# Designing an antibody Fv against the Tn916 excisionase

The target is the excisionase of transposon Tn916, from Streptococcus agalactiae serotype V.

Target sequence: MKQTDIPIWERYTLTIEEASKYFRIGENKLRRLAEENKNANWLIMNGNRIQIKRKQFEKIIDTLDAI

Starting Fv, numbered sequentially along each chain: VH: EVQLVQSGAEVKKPGASVKVSCKASGYTFTNDIDHWVRQAPGQGLEWIGGILAEYSFRKYRQKFQGRVTMTADTSTSTVYMELSSLRSEDTAVYYCARSPYRSGGRYSNYGLNVWGQGTLVTVSS VL: DVQVTQSPSSLSASVGDRVTITCRSSQSNSYGNGKKRTSWYLHKPGKAPQLLIYEVSKRYSGVPDRFSGSGSGTDFTLTISSLQPEDFATYYCMQVPQGGRTFGQGTKVEIK

Predicted structure:
Amino acid sequence: MKQTDIPIWERYTLTIEEASKYFRIGENKLRRLAEENKNANWLIMNGNRIQIKRKQFEKIIDTLDAI
Amino acid sequence: EVQLVQSGAEVKKPGASVKVSCKASGYTFTNDIDHWVRQAPGQGLEWIGGILAEYSFRKYRQKFQGRVTMTADTSTSTVYMELSSLRSEDTAVYYCARSPYRSGGRYSNYGLNVWGQGTLVTVSS
Amino acid sequence: DVQVTQSPSSLSASVGDRVTITCRSSQSNSYGNGKKRTSWYLHKPGKAPQLLIYEVSKRYSGVPDRFSGSGSGTDFTLTISSLQPEDFATYYCMQVPQGGRTFGQGTKVEIK
Repeated sequence: MKQTDIPIWERYTLTIEEASKYFRIGENKLRRLAEENKNANWLIMNGNRIQIKRKQFEKIIDTLDAI
Repeated sequence: EVQLVQSGAEVKKPGASVKVSCKASGYTFTNDIDHWVRQAPGQGLEWIGGILAEYSFRKYRQKFQGRVTMTADTSTSTVYMELSSLRSEDTAVYYCARSPYRSGGRYSNYGLNVWGQGTLVTVSS
Repeated sequence: DVQVTQSPSSLSASVGDRVTITCRSSQSNSYGNGKKRTSWYLHKPGKAPQLLIYEVSKRYSGVPDRFSGSGSGTDFTLTISSLQPEDFATYYCMQVPQGGRTFGQGTKVEIK
């Protein structure tokens, strides 16, 4: 059953699937960007999972015209 | 006015790595992207990738993914490109170049308006 | 990957000639507006490339008005209205597919 969750736009970190929905960027593209940017401060490893720091990536998207 | 000054020529053996530097003068870091472009003998210009140093964001041409790493040192206004597992076809002149980006508005200029002088990297047996 | 093809690969021309170079991408710009992200460069041996045209048709600072750009969709053109001796060089277009950059293979403009 569903439990109450923090809305995606309020979460500190996003999984690749969540970030794909929130930013409207394909999952494969996000995985490739994560591989290109290992150890960048907008990424975090949660166990074996790569997660995106939502606010940091928002700043990157705000700067870029295309991804 | 920004000037880009690159490190000197390098001679490498296959399988080695090379790290080329590109030092900017003039402006401090802004929303500009630093790009790397190469030209092998008898070939055209080939984009390798770029780094937005302010936000630690990199994008590489797929051909180079896994072999290239771009980094920046903001305290010295220097960006670096490291290319590993060198092959003879990596022999080329490597240029750094800059394009302006801005946040918060329409950003329409994707031209590479400032270029470094080039760095010859020779990979030979 | 998006492929960018210039035509012709080379040409011979005389001073005063009108020169037209075309640049075609394998895809229309489906991820933005590729019309505004085409740029053109001049490259001479031993020198760094120089930006001529950005945003399809805007001349970069200091570029003579004999250089003009046009195009839309997948097809773009650089025109030199009256070729000068300093214009013998190799010309490249560049596209910005999905936030990356792709150069055409180049067009060498040689003296006839």

All structures and changes in binding here come from computation, not measurement.

## Step 1

In the starting design, our first template, heavy Y107 and N113 make no stable target contact, and light G99 grazes target A66 and I67. True or false: heavy Y107R, heavy N113D and light G99Y would boost affinity for the target.

Result: True, predicted affinity goes up slightly, and this becomes the template. Heavy R107 rests on target T63, while light Y99 lies against target R32 and hydrogen-bonds to E36. These additions may just outweigh a lost salt bridge between light R37 and target D65.

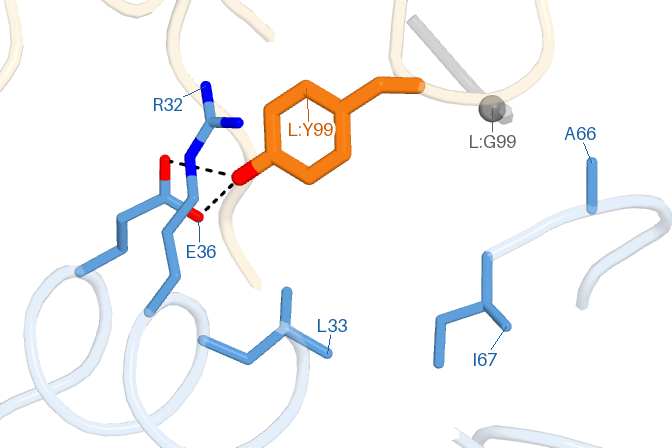
Light G99Y near target R32, E36 and I67, with the old side chain gray, the new one orange and target residues blue. Throughout, dashed lines are the polar contacts of just the one model drawn; some don't hold up in repeat predictions, and the text doesn't count them.

## Step 2

Heavy K59 skims target L33, E36, A66 and I67, and light Y99 engages target R32 and E36. How would heavy K59H and light Y99D change engagement with the target?

Result: Predicted engagement is about unchanged, and the template stays. Light D99 forms salt bridges with target K29 and R32, and heavy H59 hydrogen-bonds to the backbone of target I67. Losses elsewhere may cancel these gains: heavy F57 leaves target I67, and heavy R58 loosens against target N37.

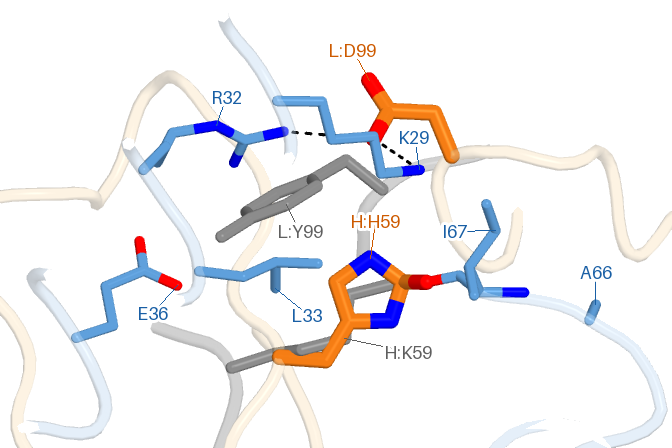
Light Y99D and heavy K59H beside target K29, R32 and I67.

## Step 3

Heavy S56 makes a backbone hydrogen bond to target W42, and heavy F57 nestles among target L33, W42, I60, L64 and I67. Can you work out how heavy S56Y and F57V affect recognition?

Result: Recognition is predicted to suffer, so both swaps are dropped. No reliable bound structure emerges, but valine is plausibly too small for that hydrophobic patch.

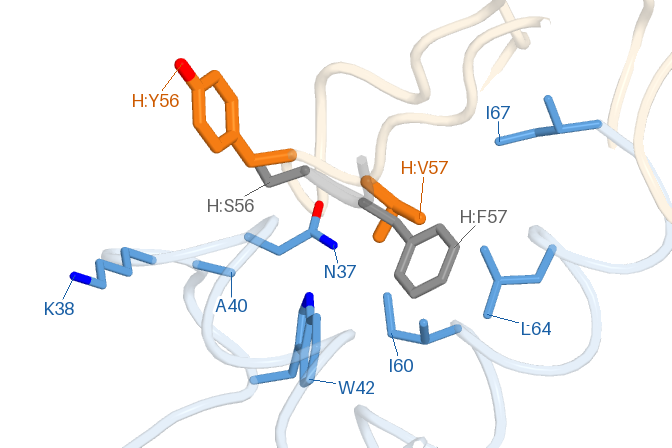
Heavy F57V and S56Y with target A40, W42, I60 and L64.

## Step 4

Heavy F57 covers the hydrophobic patch, and heavy R107 leans on target T63. Are heavy F57L and R107T likely to harm binding?

Result: Yes, they are predicted to be harmful, and the template stands. The new contacts are uncertain. Leucine is still hydrophobic, but may be a poor substitute for a broad, flat ring.

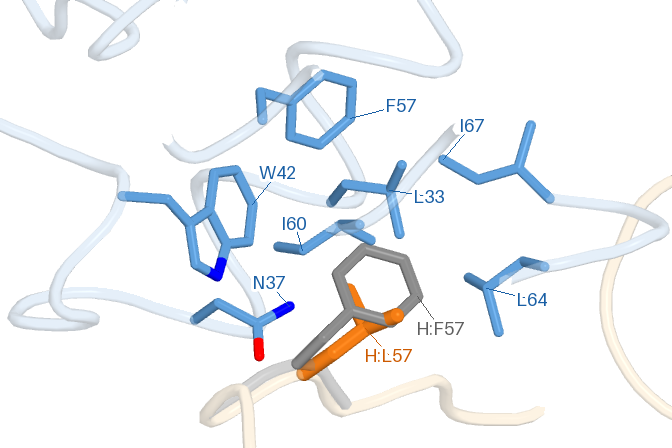
Heavy F57L among target L33, W42, I60 and L64.

## Step 5

In CDR-H2, heavy Y55 lies against target K59, I60 and T63, heavy F57 fills the patch, and heavy K59 brushes its edge. True or false: with heavy Y55S, F57I and K59W, the Fv no longer binds as well as the template.

Result: True, it is predicted to bind far less well, and is set aside. The model cannot place it reliably. Removing both rings probably costs packing that the added tryptophan cannot replace.

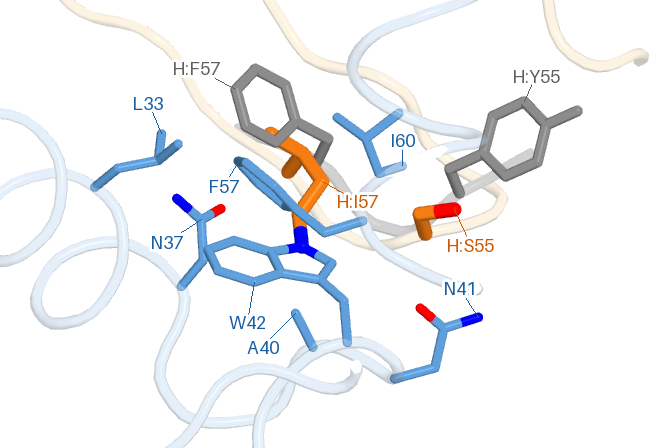
Heavy F57I and Y55S near target L33, N41, W42 and I60.

## Step 6

Heavy L52 touches target T63, and light Y99 reaches target R32 and E36. Should heavy L52V with light Y99G be considered a gain-of-binding variant?

Result: No, it loses predicted binding, and neither swap is kept. No dependable structure shows why, though returning to glycine would forfeit the tyrosine's contacts.

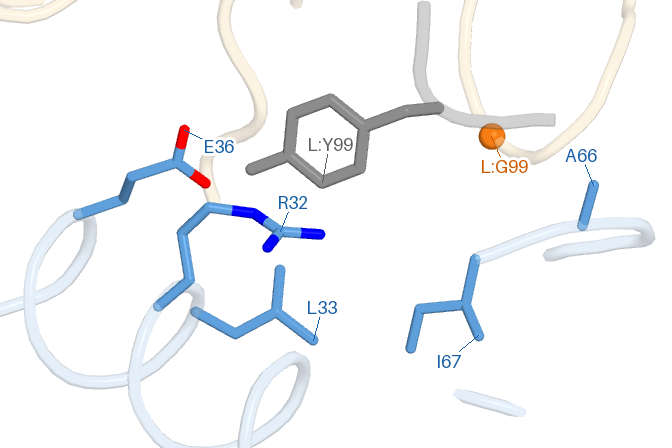
Light Y99G beside target R32, E36 and I67.

## Step 7

Heavy Y110 presses against target D65 and hydrogen-bonds to it, while light R37 only grazes target D65 and A66. True or false: heavy Y110R and light R37K would raise affinity.

Result: False; computed affinity stays about level, and the template remains. Heavy R110 forms a salt bridge with target D65, which light K37 also touches. Positive charge suits this aspartate, but light Y99 loses target R32 and E36, perhaps offsetting the benefit.

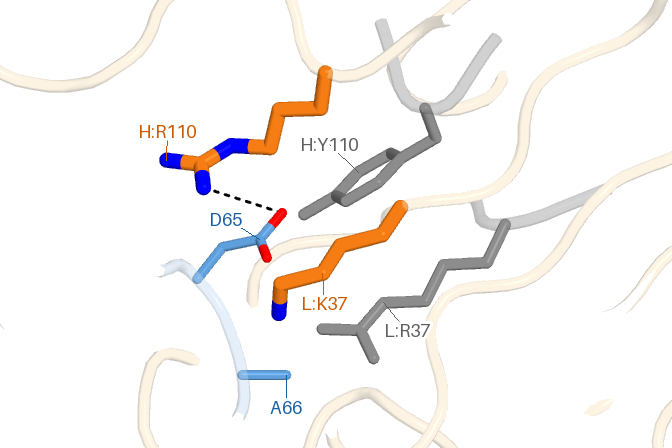
Heavy Y110R and light R37K with target D65 and A66.

## Step 8

Heavy L52 meets target T63, heavy F57 occupies the patch, and light R37 skims target D65 and A66. How would heavy L52E, heavy F57V and light R37M change engagement?

Result: They weaken modelled engagement and are discarded. Heavy E52 still meets target T63 and light M37 grazes target D65, but heavy V57 reaches only target I60 and I67. The Fv shifts, bringing heavy I33 and H35 onto target I67 and losing hydrogen bonds to target W42 and N37. This suggests that the ring helps position the whole loop.

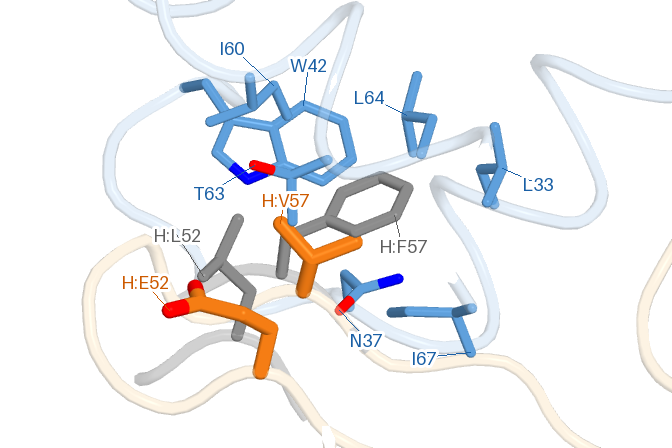
Heavy F57V and L52E near target W42, I60, T63 and I67.

## Step 9

Heavy R58 holds target N37 through packing and hydrogen bonds, heavy Y110 bonds to target D65, and light Y99 contacts target R32 and E36. What do heavy R58I, heavy Y110F and light Y99G do to recognition?

Result: Predicted recognition suffers, and we keep the template. The bound arrangement is unresolved, but each swap removes a side chain's ability to hydrogen-bond, a plausible shared cost.

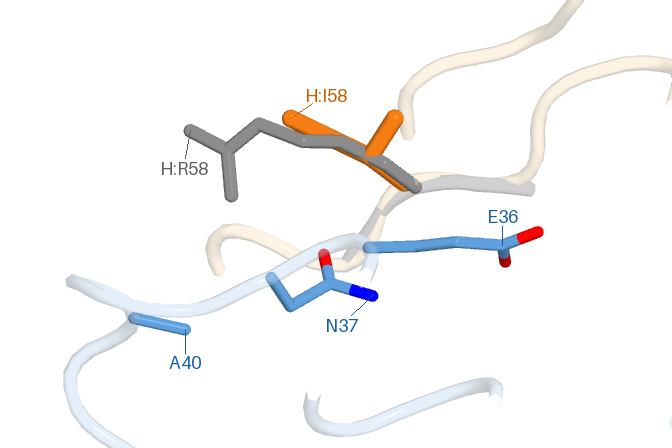
Heavy R58I beside target E36, N37 and A40.

## Step 10

Heavy F57 sits in the patch, heavy S108 brushes target D65, and light Y99 meets target R32 and E36. Are heavy F57W, heavy S108H and light Y99D likely to hurt binding?

Result: Yes, the prediction is weaker binding, so none is retained. There is no trustworthy structure to inspect. Since light Y99D is tolerated in step 2, suspicion falls on the heavy swaps, particularly a tryptophan that may be too bulky for the patch.

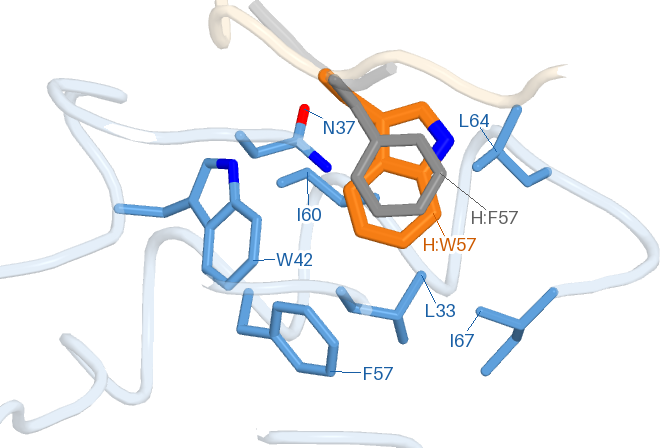
Heavy F57W among target L33, W42, I60 and L64.

## Step 11

Heavy R58 grips target N37, while heavy Y110 bonds to target D65 and light R37 hovers nearby. True or false: with heavy R58L, heavy Y110K and light R37H, binding falls short of the template's.

Result: True, the variant is expected to bind less well and is dropped. Heavy L58 keeps the packing and backbone bond to target N37 but lacks the side-chain bond. Light H37 touches target D65, heavy K110 finds no stable partner, and heavy Y60 loses its backbone bond to target E36. These losses probably outweigh scattered new contacts.

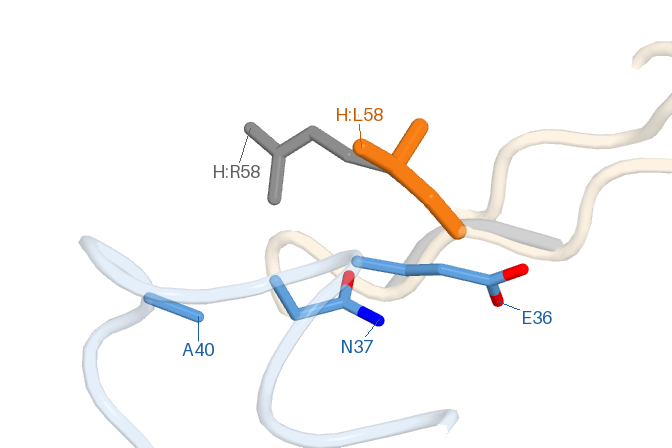
Heavy R58L with target E36, N37 and A40.

## Step 12

Heavy F57 spans the patch, heavy R107 touches target T63, and light Y99 engages target R32 and E36. Do heavy F57V, heavy R107K and light Y99I make a gain-of-binding variant?

Result: No, predicted binding drops sharply, and the template holds. The contacts cannot be assigned reliably. An underfilled patch may again contribute, perhaps compounded by losing the tyrosine.

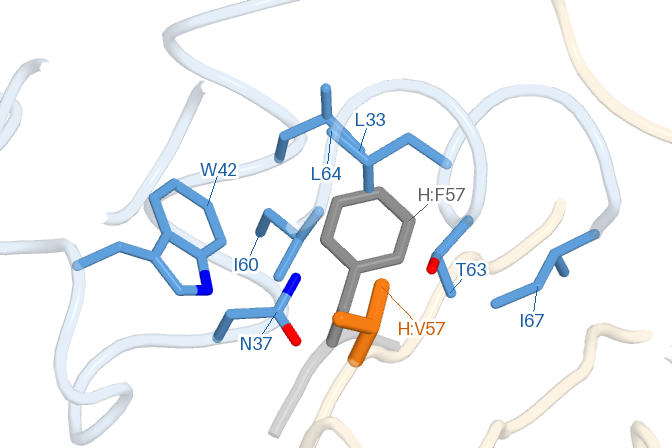
Heavy F57V near target L33, W42, I60 and I67.

## Step 13

Heavy L52 rests on target T63, heavy Y55 on target K59, I60 and T63, and light Y99 meets target R32 and E36. True or false: heavy L52V, heavy Y55F and light Y99I would boost affinity.

Result: False; predicted affinity goes down, and the swaps are left behind. Heavy V52 only skims target T63 and L64, heavy F55 keeps target K59 and I60, and light I99 moves to target I67. Looser packing around target T63 may matter. Heavy K59 gains a salt bridge with target E36, but also approaches the like-charged target R32.

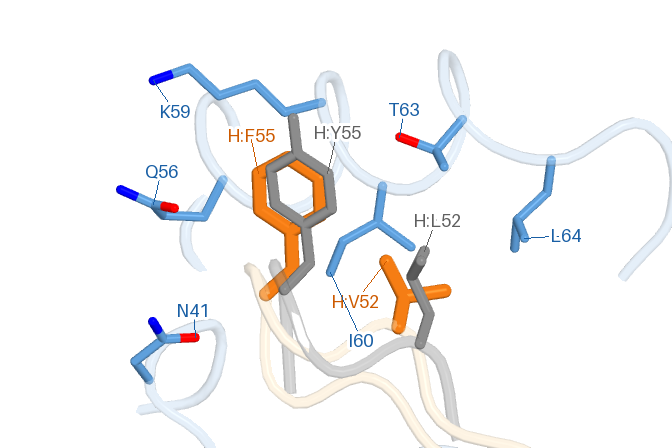
Heavy Y55F and L52V beside target K59, I60, T63 and L64.

## Step 14

Heavy Y55 lies along the target helix bearing I60 and T63, heavy F57 covers the patch, and light Y99 reaches target R32 and E36. How would heavy Y55L, heavy F57L and light Y99G alter engagement?

Result: They weaken computed engagement, so the template is unchanged. No convincing structure emerges. Heavy F57L and light Y99G both appear in earlier setbacks, and either could contribute.

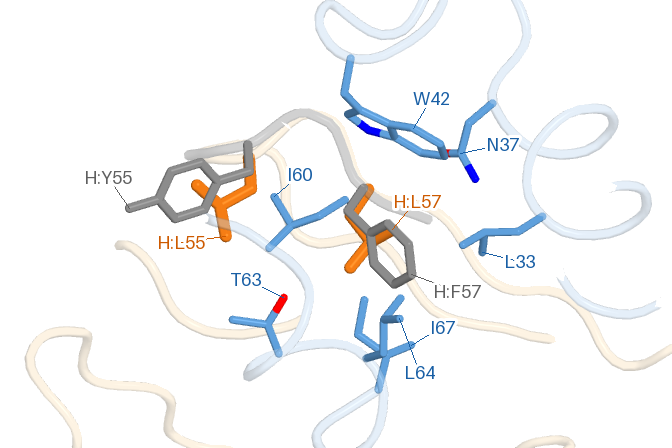
Heavy F57L and Y55L with target W42, I60, T63 and L64.

## Step 15

Heavy Y55 contacts target K59, I60 and T63, while heavy S56 offers only its backbone bond to target W42. Can you help me predict the effect of heavy Y55L and S56Q on recognition?

Result: Predicted recognition improves, and this becomes the template. Heavy L55 sits against target I60 and T63. Heavy Q56 keeps the bond to target W42, touches target N41 and hydrogen-bonds to its backbone, so glutamine's longer reach plausibly helps. Light R37 regains its salt bridge with target D65, although light Y99 leaves target R32 and E36 and heavy R58 loses a bond to target N37.

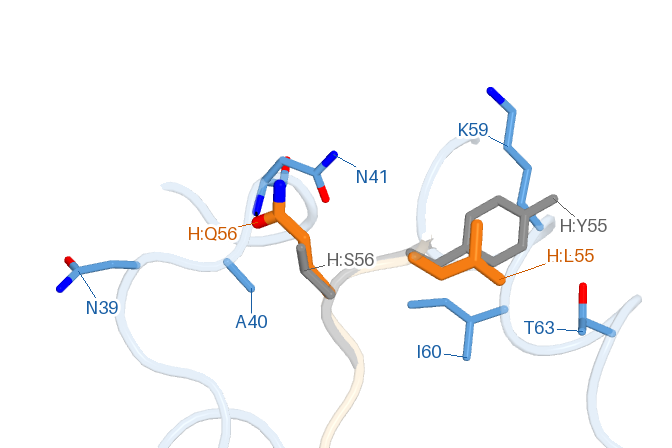
Heavy Y55L and S56Q near target A40, N41, I60 and T63.

## Step 16

Light K36 has no lasting target contact, and light Q98 brushes target A66 and I67. Are light K36S and Q98D likely to harm binding?

Result: No, they are predicted to be roughly neutral, and the template stays. Light S36 remains unengaged, and light D98 merely grazes target K29, A66 and I67. Heavy Y101 gains a hydrogen bond to target T63 as heavy Y110 releases target D65, possibly an even trade.

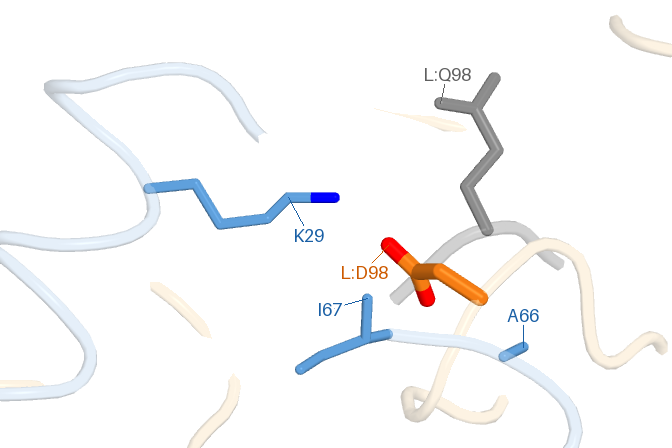
Light Q98D beside target K29, A66 and I67.

## Step 17

Heavy N31 has no stable partner in the template, heavy L52 rests on target T63, and light Q98 skims target A66 and I67. True or false: with heavy N31K, heavy L52V and light Q98D, the Fv no longer binds as well as the template.

Result: False; it is predicted to bind better, and the swaps are kept. Heavy K31 stays unengaged, heavy V52 grazes target L64, and light D98 still skims target A66 and I67. Heavy L55 gains target L64, while light R37 loses its salt bridge. These contacts do not clearly explain the gain.

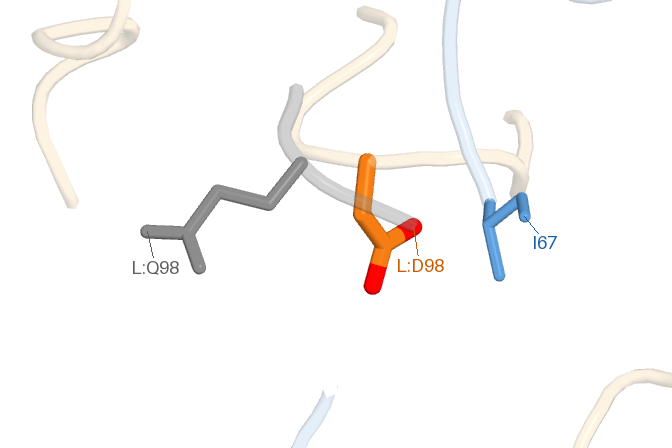
Light Q98D next to target I67.

## The final design

The best design is that of step 17, carrying heavy N31K, L52V, Y55L, S56Q, Y107R and N113D with light Q98D and G99Y. It is predicted to bind far better than the start, with moderate confidence in the modelled interface.

Final sequence: VH: EVQLVQSGAEVKKPGASVKVSCKASGYTFTKDIDHWVRQAPGQGLEWIGGIVAELQFRKYRQKFQGRVTMTADTSTSTVYMELSSLRSEDTAVYYCARSPYRSGGRRSNYGLDVWGQGTLVTVSS VL: DVQVTQSPSSLSASVGDRVTITCRSSQSNSYGNGKKRTSWYLHKPGKAPQLLIYEVSKRYSGVPDRFSGSGSGTDFTLTISSLQPEDFATYYCMQVPDYGRTFGQGTKVEIK

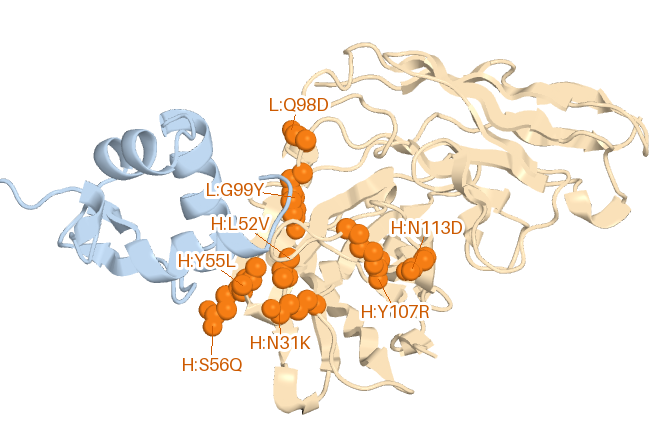
The whole final complex, with the target pale blue, the binder pale orange and side chains that differ from the start as orange spheres.

## What this target wants

The predictions favor an interface built around CDR-H2, with heavy F57 against target L33, W42, I60, L64 and I67. Beside it, they favor leucine at heavy 55, lying along the target helix, paired with glutamine at heavy 56, reaching the backbone of target N41.

Polar contacts surround this core: heavy R58 bonds to target N37, heavy K59 to the backbone of target I67, heavy Y110 to target D65, and the heavy framework's Y60 and Q65 to the target helix spanning R32 to E36. Rings add packing, with heavy Y101 on target T63 and L64 and light Y99 on target I67.

The predictions disfavor valine, leucine, isoleucine or tryptophan at heavy 57, leucine or isoleucine at heavy 58, and glycine or isoleucine at light 99. Salt bridges from heavy 110 or light 99 bring no net predicted gain. Because every step combines swaps, these preferences are inferences, and the best supported is to keep phenylalanine at heavy 57.